Annotated Walk-Through: A Nanobody Against a Bacterial Sigma-70 Family Sigma Factor

The site treated here poses a chemical problem: much of it is built from small side chains, with few charges to pair with. A binder has to cover nonpolar ground closely while satisfying the scattered polar groups within it. The target is a Sigma-70 family RNA polymerase sigma factor from bacteria, a type of protein that guides RNA polymerase to promoters. The binder is a nanobody, a single antibody domain that makes contact mainly through three loops, CDR1, CDR2 and CDR3.

Everything below, structures and outcomes alike, was computed; none of these proteins was made or tested, so whether any of them binds is unknown.

Residues are numbered sequentially along each chain as shown.

Target sequence: MSERAPQSSSRGDLIPIEQERVVIASLQQGDRASFATLYGWYGELIYRQAILPRLPIPELAEDCLRETFRTALEKIGSFRLENRSIFFWLRRIAVNKAIDTYRRYKRDERLVEAIQQEPGEPMSGTPPQPDRGLEVEDLKRQVGAALESLNARYAKALRLRLLEERGREECAEILGVTVGNFDVILHRATKAFRKVYPP

Starting nanobody: QVQLQESGGGLVQAGGSLRLSCKASGIFISNLQMTWYRQAPGKERELVALIAVGDTTVTVDSVKGRFTISRDNVQNTVYLEMNNLKPEDTAVYYCNALRVSTGTQYWGQGTQVTVSS

Predicted starting complex, target first:
């Protein structure tokens, strides 16, 4: 009477390594249908364990998952399976994308806050309380559309100073203007943005 | 209780054909990855062919073009069509089922395939 060995509880040990080797080799030989197998193995695990904890906005997390596997397919030709599951390679891609996506999301929120609180203009009523239920793709699209509706110089000033957080002197140098002139441009750009993206 | 039962093995002349079947009971194979393994005397068990949940198949180079894995979810059975058999294909063939979400595996008891020269 032989007992079965306890099943591994490790996230990277769900798929026997020689099954991974065969499927990866098939992908590397150009069999793109095997990509669905790789996704079926690790898609949900990557989403729940790598992406959601770092990017807890479902629509962004779902897009991040798709981008993770798209990147994996593009790079699979250079991947070499050693003694570790391909899961850890996928996880690294997913974590990096989730962190980058979250940083971009927070940057867009800070741009809106900075513009609505611009010094030298009357403060409007109660500070806004962002609704976390809004889709982040809608926020990104709205901010992008607002910036694209502005004079290109104004949009660039806002991106450099408020999104990229560059110093005033650096922004002026990039725009080819004096620091004083940059301050005027930024003030006008802020007013223009508020007209197309009101609170 | 989950059981996998292989059948269709036997003695065959080189160049001949066999069709192995693996009938599952106590579990539906439609949501499982199914794999055929083989083990020759004195050798380690090796993967032969795999069919994923979405029915994509992969076959190892040593049997590519000669062996075909398929399944019938209505009959709850996975098949291995083996053509142009060679003496080096002599082994015990095992059916394996994998539930990807948990890593749980089920194994059959194996069926002997013997290819004579």
């Amino acid at each position: 009477m032989s007992e079965r060995a306890p099943q591994s509880s490790s996230r990277g040990d769900l798929i026997p390594i020689e099954q991974e080797r065969v499927v990866i080799a098939s992908l590397q030989q150009g069999d793109r249908a095997s990509f669905a197998t790789l996704y079926g193995w690790y898609g949900e695990l990557i989403y729940r364990q790598a992406i959601l904890p770092r990017l807890p906005i479902p629509e962004l997390a779902e897009d991040c998952l798709r981008e993770t596997f798209r990147t994996a397919l593009e790079k699979i030709g250079s991947f070499r399976l050693e003694n570790r599951s391909i899961f850890f390679w996928l996880r690294r891609i997913a974590v990096n994308k989730a962190i980058d996506t979250y940083r971009r999301y927070k940057r867009d929120e800070r741009l809106v806050e900075a513009i609505q609180q611009e010094p030298g203009e009357p403060m409007s009523g109660t500070p806004p309380q962002p609704d976390r239920g809004l889709e982040v793709e809608d926020l990104k699209r709205q901010v992008g559309a607002a910036l694209e509706s502005l004079n290109a110089r104004y949009a660039k000033a806002l991106r450099l100073r408020l999104l990229e957080e560059r110093g005033r002197e650096e922004c002026a140098e990039i725009l080819g203007v004096t620091v004083g002139n940059f301050d005027v441009i930024l003030h006008r750009a802020t007013k223009a943005f508020r007209k197309v993206y009101p609170p | 209780q989950v059981q996998l039962q292989e059948s269709g093995g036997g003695l065959v002349q080189a160049g001949g054909s066999l069709r192995l079947s693996c009938k599952a009971s106590g579990i539906f194979i439609s949501n499982l990855q199914m794999t055929w393994y083989r083990q020759a005397p004195g050798k380690e068990r090796e993967l032969v062919a795999l069919i994923a949940v979405g029915d994509t198949t992969v076959t190892v180079d040593s049997v590519k073009g000669r062996f075909t894995i398929s399944r019938d979810n209505v009959q709850n059975t996975v098949y291995l069509e083996m053509n142009n058999l060679k003496p080096e294909d002599t082994a015990v063939y095992y059916c394996n089922a994998l539930r990807v979400s948990t890593g749980t595996q089920y194994w059959g008891q194996g069926t002997q395939v013997t290819v004579s020269s």

On the target, helical residues Gln19, Val22, Val23, Ser26, Ala33, Ser34, Ala36, Thr37 and Trp41 lie beside a loop stretch that includes Leu14, Ile15 and Pro16. In the starting model, the binder's Gln33 (CDR1) hydrogen-bonded to target Gln19 and Trp41, and its Thr35 (CDR1) also hydrogen-bonded to Gln19. Binder Leu50, Ala52, Thr56 and Val58, all in CDR2, covered Gln19, Thr37, Ala33 and Val22 respectively. Val100 in CDR3 lay against Ile15 and Trp41.

Each variant below is compared with the parent, meaning the best design up to that point. An edit joins the parent only if the variant ranks better.

1. Leu98Met was an edit in CDR3. Predicted binding was essentially unchanged, and the parent stayed as it was. Leu98 had made only slight contact with target Leu14, Ile15, Pro16 and Gln19; Met98 settled against Pro16. Elsewhere, the model lost the Thr35 hydrogen bond to Gln19 and gained one from binder Asp61 to target Gln29. The likely reason for the small effect is that one flexible nonpolar side chain replaced another of similar size.

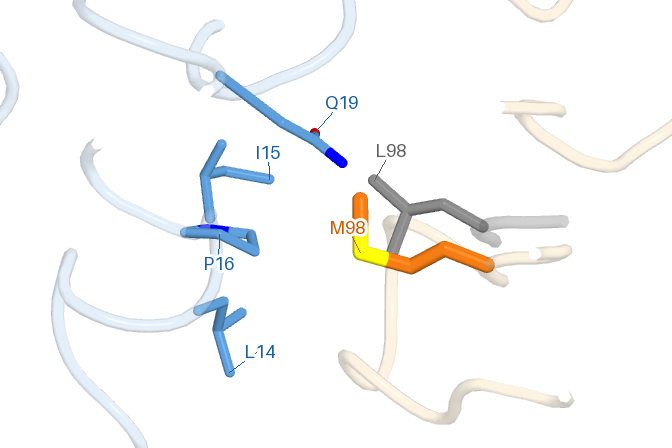
Close-up of Leu98Met with target residues Leu14, Ile15, Pro16 and Gln19; the old side chain is gray, the new one orange and the target blue. Throughout, dashed lines are the polar contacts of just the one model drawn; the text follows the consensus of the predictions, so the two can differ.

2. Leu98Ile + Thr102Leu paired two CDR3 edits. The variant ranked about level with the parent, which was kept. Ile98 rested on target Pro16, much as Met98 had. Thr102 had only brushed Leu14, and Leu102 made an equally faint contact with Asp13. Both positions stayed nonpolar or became so without a clear gain, perhaps because neither new side chain found much more of the target to cover.

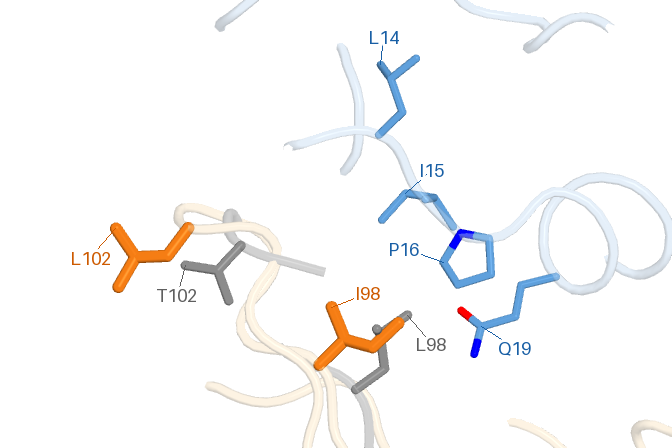
Close-up of Leu98Ile + Thr102Leu with target residues Leu14, Ile15, Pro16 and Gln19.

3. Leu50Pro + Gly103Arg changed CDR2 and CDR3 together. Predicted binding was greatly reduced, so the parent was retained. Leu50 had covered target Gln19, while Gly103 had been at the margin of Leu14. With both edits in place, the model could not settle on a convincing placement of the binder. Proline restricts the backbone and arginine adds bulk and charge, so either could be to blame; this pair cannot say which.

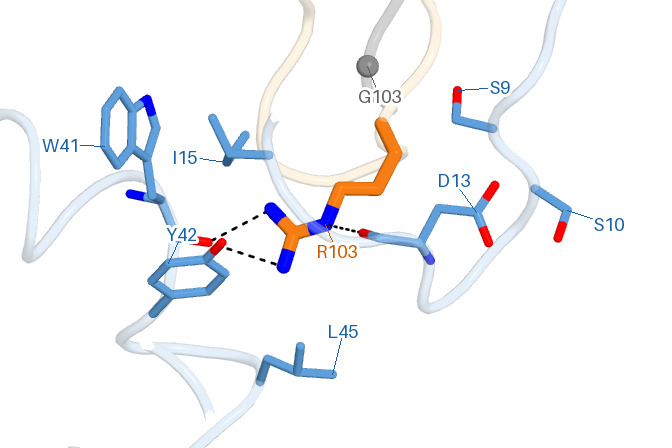
Close-up of Gly103Arg with target residues Ser9, Ser10, Asp13, Ile15, Trp41, Tyr42 and Leu45.

4. Thr104Ile was an edit near the end of CDR3. It ranked better than the parent, so Ile104 was carried forward. Thr104 had no lasting contact with the target, and Ile104 gained only a glancing one with Gln7. The larger nonpolar side chain may help a little there, but so faint a contact does not really explain the improvement.

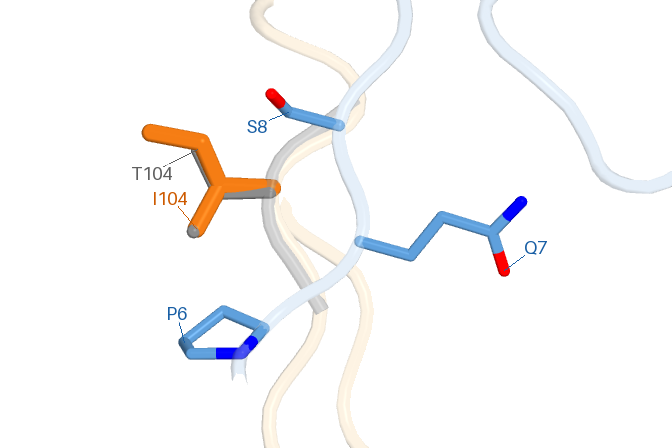
Close-up of Thr104Ile with target residues Pro6, Gln7 and Ser8, the old binder laid onto the new pose.

5. Leu98Glu returned to CDR3, now in the parent carrying Ile104. The predicted loss was large, and the edit was dropped. Leu98 sat at the edge of Leu14, Ile15, Pro16 and Gln19, three of them nonpolar. With Glu98, no trustworthy placement on the target emerged. A negative charge facing mostly nonpolar neighbors, with no positive partner among them, is the probable cause.

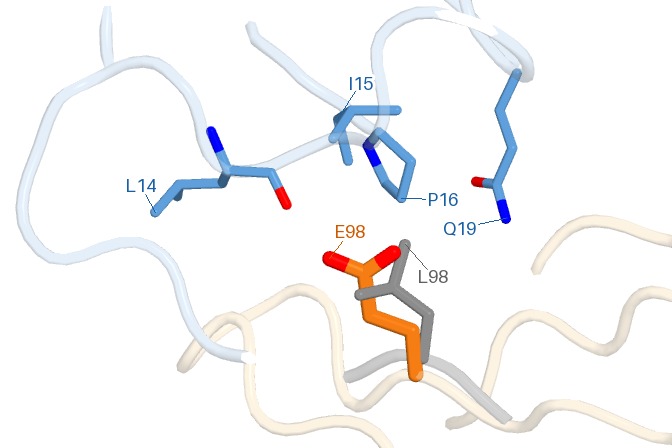
Close-up of Leu98Glu with target residues Leu14, Ile15, Pro16 and Gln19, the variant laid onto the earlier design's pose.

6. Arg99Lys exchanged one positively charged CDR3 residue for another. Predicted binding was improved, and the parent now held both Lys99 and Ile104. Neither Arg99 nor Lys99 kept a stable contact with the target. The charge was preserved and the side chain became slightly smaller, but the contacts offer no explanation for the better rank.

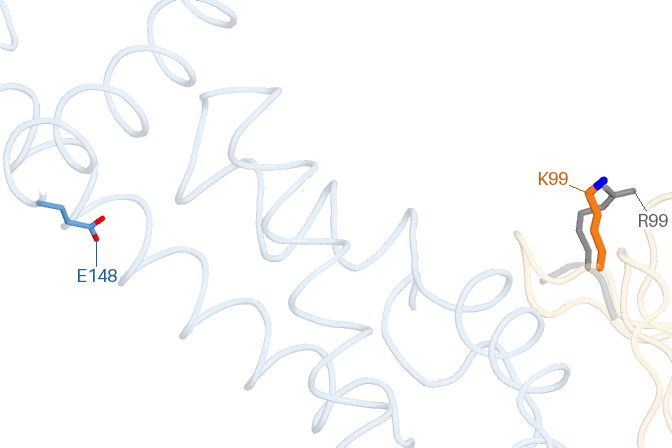
Close-up of Arg99Lys with target residue Glu148.

7. Ser101Thr added a single methyl group in CDR3. The variant nevertheless ranked far worse, and the parent went on unaltered. Ser101 had touched target Leu14 only lightly, so little direct contact was at stake. With Thr101, the model no longer placed the binder with any confidence. The extra bulk may not suit this part of the loop, though the contacts themselves do not show why.

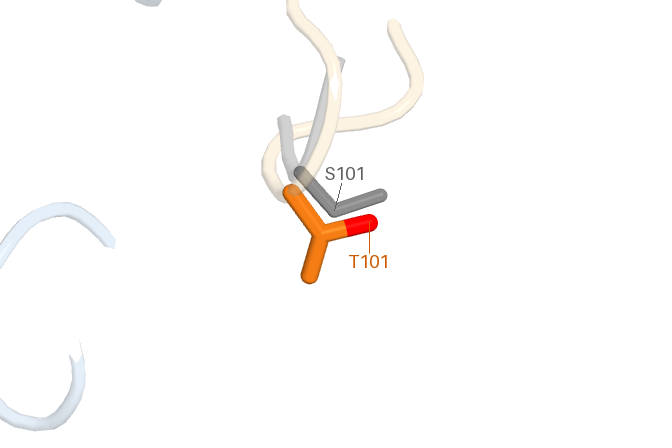
Close-up of Ser101Thr; no target residue is close enough to be drawn.

8. Ser101Val tested the same position with a nonpolar side chain. Again predicted binding was greatly reduced, and Ser101 was kept. Val101 brushed Leu14 just as the serine had, so the listed contact was no different. Valine is close to threonine in size, which fits the idea that position 101 has little tolerance for bulk. That remains an inference, since the contacts do not account for the drop.

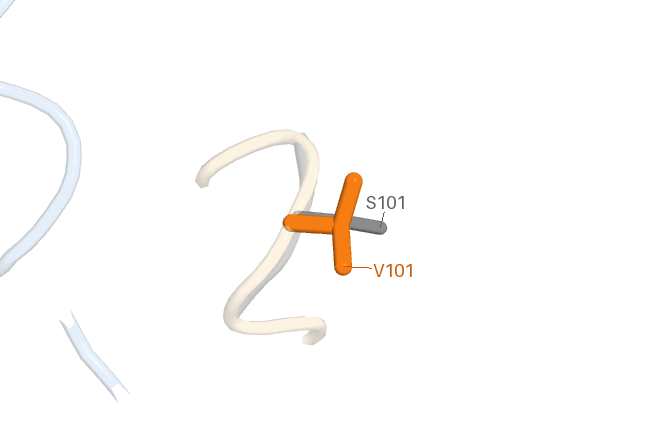
Close-up of Ser101Val; no target residue is close enough to be drawn.

9. Thr56Ala + Val58Ile altered two neighboring contact residues in CDR2. The pair ranked worse than the parent and was set aside. Ala56 still lay against target Ala33, as Thr56 had. The change appeared at position 58: Val58 had covered Val22 and Ser26, whereas Ile58 moved over to Val23 and Ser34. The larger isoleucine may have disturbed the fit, but the smaller Ala56 could equally have contributed.

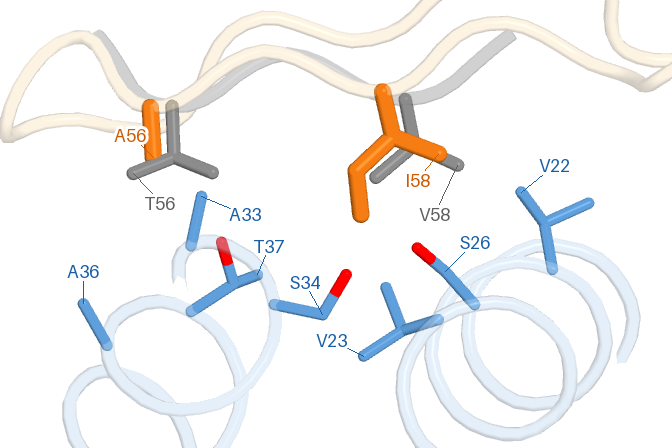
Close-up of Thr56Ala + Val58Ile with target residues Val22, Val23, Ser26, Ala33, Ser34, Ala36 and Thr37.

10. Thr102Ile placed a nonpolar side chain in CDR3. Predicted binding was unchanged for practical purposes, and Thr102 remained in the parent. The threonine had lightly touched target Pro6 and Leu14; Ile102 kept only the slight contact with Leu14. Since neither side chain was well engaged, it is unsurprising that the exchange mattered little.

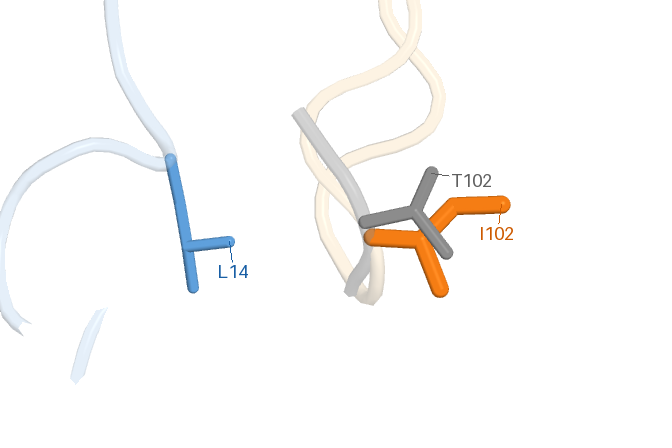
Close-up of Thr102Ile with target residue Leu14.

11. Ser30Asp + Gly54Glu introduced two acidic residues, one in CDR1 and one in CDR2. The variant ranked better, and both edits entered the parent alongside Lys99 and Ile104. Position 30 had no stable contact with the target before or after. Position 54 changed character: Gly54 had touched nothing, while Glu54 lay against Ala36 and Thr37 and hydrogen-bonded to both the side chain and the backbone of Thr37. Binder Leu50 also gained contact with Val23. The new polar contacts make Glu54 the likelier contributor, but the edits were never separated, so Asp30 may have played a part.

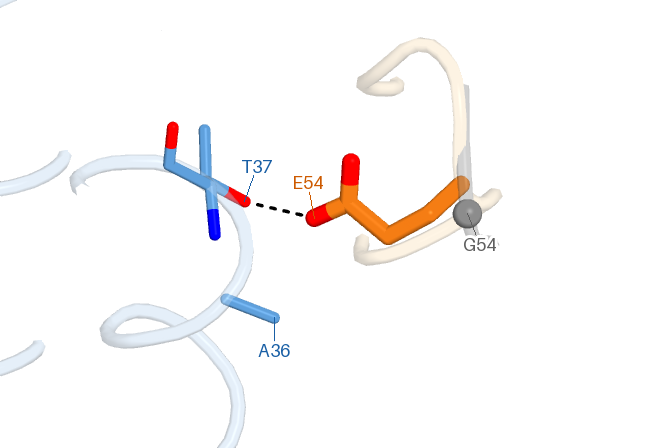
Close-up of Gly54Glu with target residues Ala36 and Thr37.

12. Thr35Ser trimmed a methyl group from a CDR1 contact residue. It ranked about the same as the parent, which was left alone. Ser35 kept the hydrogen bond to target Gln19 that Thr35 had made, although Val58 lost its contact with Ser26. Both side chains carry a hydroxyl, and retaining that group probably explains why so little changed.

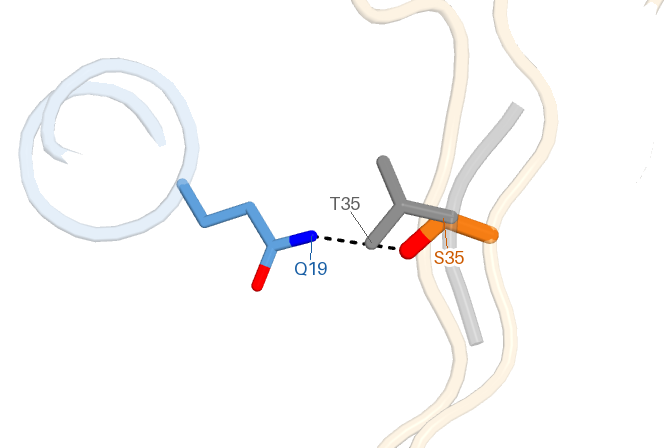
Close-up of Thr35Ser with target residue Gln19.

13. Thr56Ile substituted a larger, wholly nonpolar side chain in CDR2. Predicted binding was reduced, and Thr56 stayed. Both Thr56 and Ile56 rested on target Ala33, so the direct contact survived, but Leu50 lost its hold on Val23. The added bulk may have cost the neighboring leucine some of its fit.

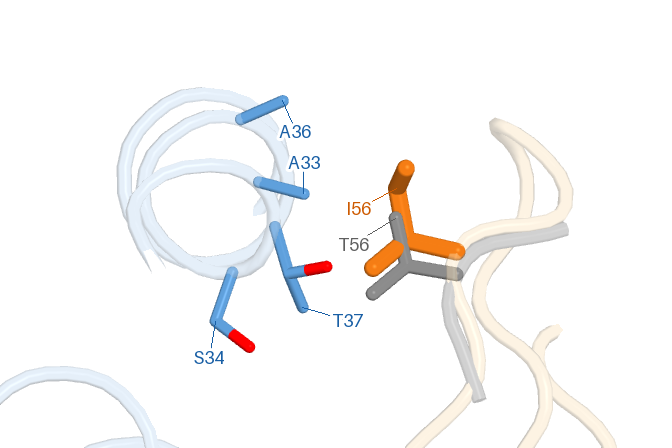
Close-up of Thr56Ile with target residues Ala33, Ser34, Ala36 and Thr37.

14. Leu50Ala cut back a CDR2 side chain at the center of the contact. The variant ranked far worse, and the parent kept its leucine. Leu50 had covered target Gln19 and Val23; with Ala50, the model lost any dependable placement of the binder. Alanine is probably too small to replace the nonpolar surface that leucine supplied.

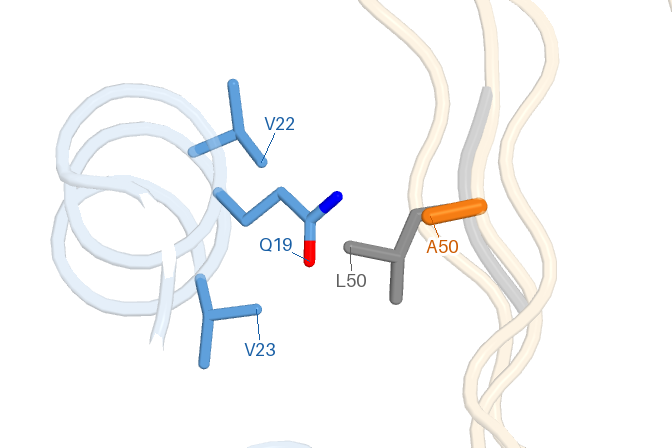
Close-up of Leu50Ala with target residues Gln19, Val22 and Val23, the variant laid onto the earlier design's pose.

15. Ser101Tyr + Gln105Glu joined a large aromatic residue to an acidic one in CDR3. Predicted binding fell sharply, and neither edit was retained. Ser101 had only skimmed Leu14, but Tyr101 hydrogen-bonded to the backbone of target Gly40. Gln105 had lightly touched Ala5, Pro6 and Pro16, and Glu105 lay against Pro16. Binder Gln109 meanwhile lost Met1. New contacts therefore did not rescue the design; tyrosine's bulk is a plausible culprit, but the charge at 105 cannot be excluded.

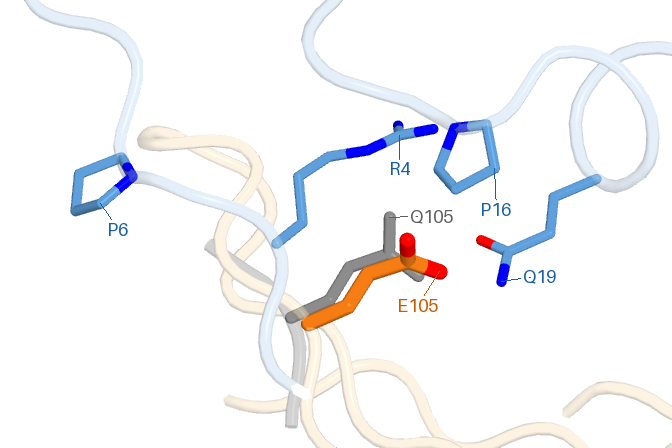
Close-up of Gln105Glu with target residues Arg4, Pro6, Pro16 and Gln19.

16. Leu98Ile was now tried alone, in the updated parent. The ranking hardly moved, and Leu98 was kept. Leu98 lay against target Ile15 and Pro16, while Ile98 held on to Pro16 only; Gln109 also lost Met1. The two side chains are equally nonpolar and similar in size, which probably accounts for the near-equal result.

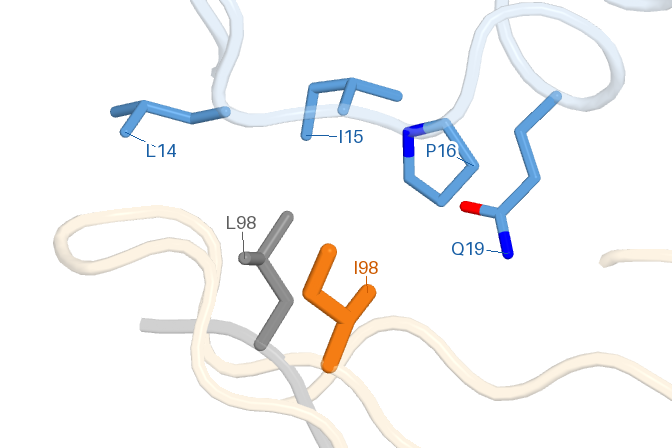
Close-up of Leu98Ile with target residues Leu14, Ile15, Pro16 and Gln19.

17. Thr35Leu replaced the CDR1 hydroxyl with a larger nonpolar side chain. This variant ranked worse, so the parent kept Thr35. Leu35 still lay against target Gln19 but no longer hydrogen-bonded to it. Leu50 also lost Gln19, and Gln109 lost Met1. Leaving a polar amide without its hydroxyl partner is a likely reason for the decline, especially as Ser35 had kept that bond without a penalty.

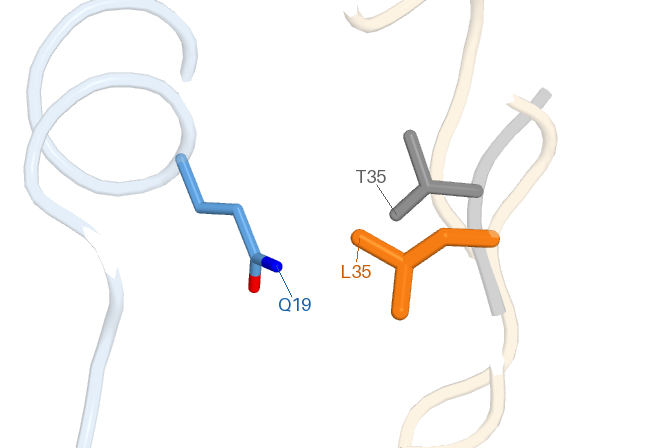
Close-up of Thr35Leu with target residue Gln19.

18. Thr56Tyr put a large aromatic side chain into CDR2. Predicted binding was greatly reduced, and the edit was not adopted. Tyr56 reached both Ala33 and Ala36, where Thr56 had covered Ala33 alone, but the whole binder shifted on the target. Leu50 lost Gln19 and Val23, and Ala52 lost Thr37, while Val60 gained Val22. Tyrosine is probably too bulky for this spot, its own extra contact costing more than it returned.

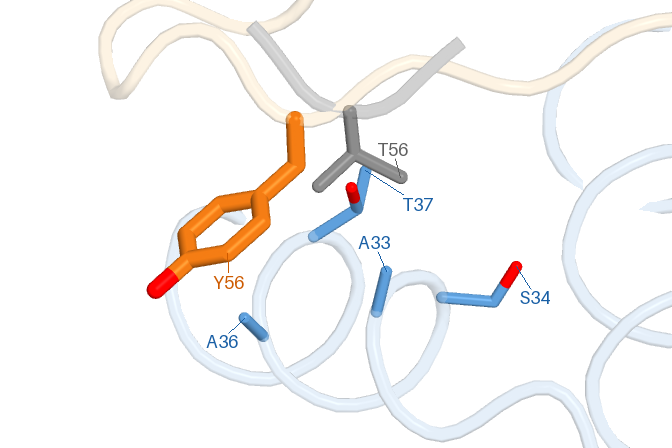
Close-up of Thr56Tyr with target residues Ala33, Ser34, Ala36 and Thr37.

The best design overall was the parent established in paragraph 11, carrying Ser30Asp, Gly54Glu, Arg99Lys and Thr104Ile. It ranked far better than the starting nanobody, though the model of its interface is only moderately confident.

Best design: QVQLQESGGGLVQAGGSLRLSCKASGIFIDNLQMTWYRQAPGKERELVALIAVEDTTVTVDSVKGRFTISRDNVQNTVYLEMNNLKPEDTAVYYCNALKVSTGIQYWGQGTQVTVSS

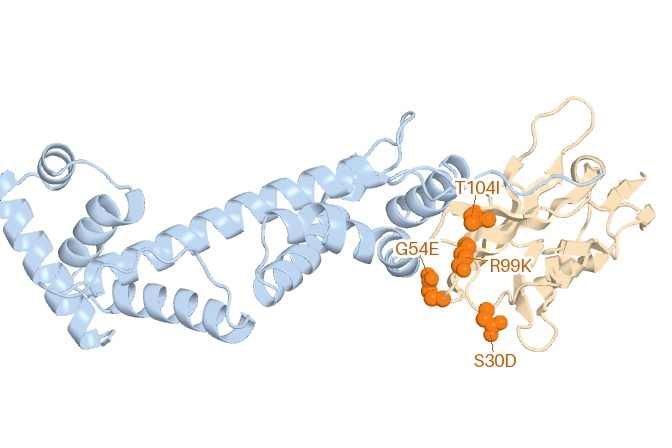
The whole final complex, target pale blue and binder pale orange, with the side chains that differ from the start as orange spheres.

What This Target Wants from a Binder

The predictions favor a nonpolar CDR2 core with polar contacts around it. Position 50 appears to need leucine's bulk against target Gln19 and Val23: alanine was far worse, and proline failed too, though only alongside Gly103Arg. Position 56 favors a modest side chain such as threonine over Ala33, since isoleucine ranked worse and tyrosine far worse; alanine was tried only together with Val58Ile. At position 54, glutamate is favored for its predicted hydrogen bonds to Thr37, with the reservation that Ser30Asp came with it.

In CDR1, position 35 wants a small side chain with a hydroxyl for Gln19. Serine served as well as threonine, and leucine did not. Gln33, which was never varied, hydrogen-bonds to Gln19 and Trp41 in the final model and seems sensible to keep.

In CDR3, position 98 accepts leucine, isoleucine or methionine near Ile15 and Pro16, but glutamate is to be avoided. Position 101 is best left as serine: threonine and valine were both far worse, as was tyrosine in combination with Gln105Glu. Position 102 seems permissive. Lys99 and Ile104 are favored by rank, although their contacts give little reason why.

The broader lesson is that an added contact is not automatically a gain. On this surface, the predictions favor side chains that fit beside their neighbors, keep Gln19 hydrogen-bonded, and place charge where a polar partner is waiting.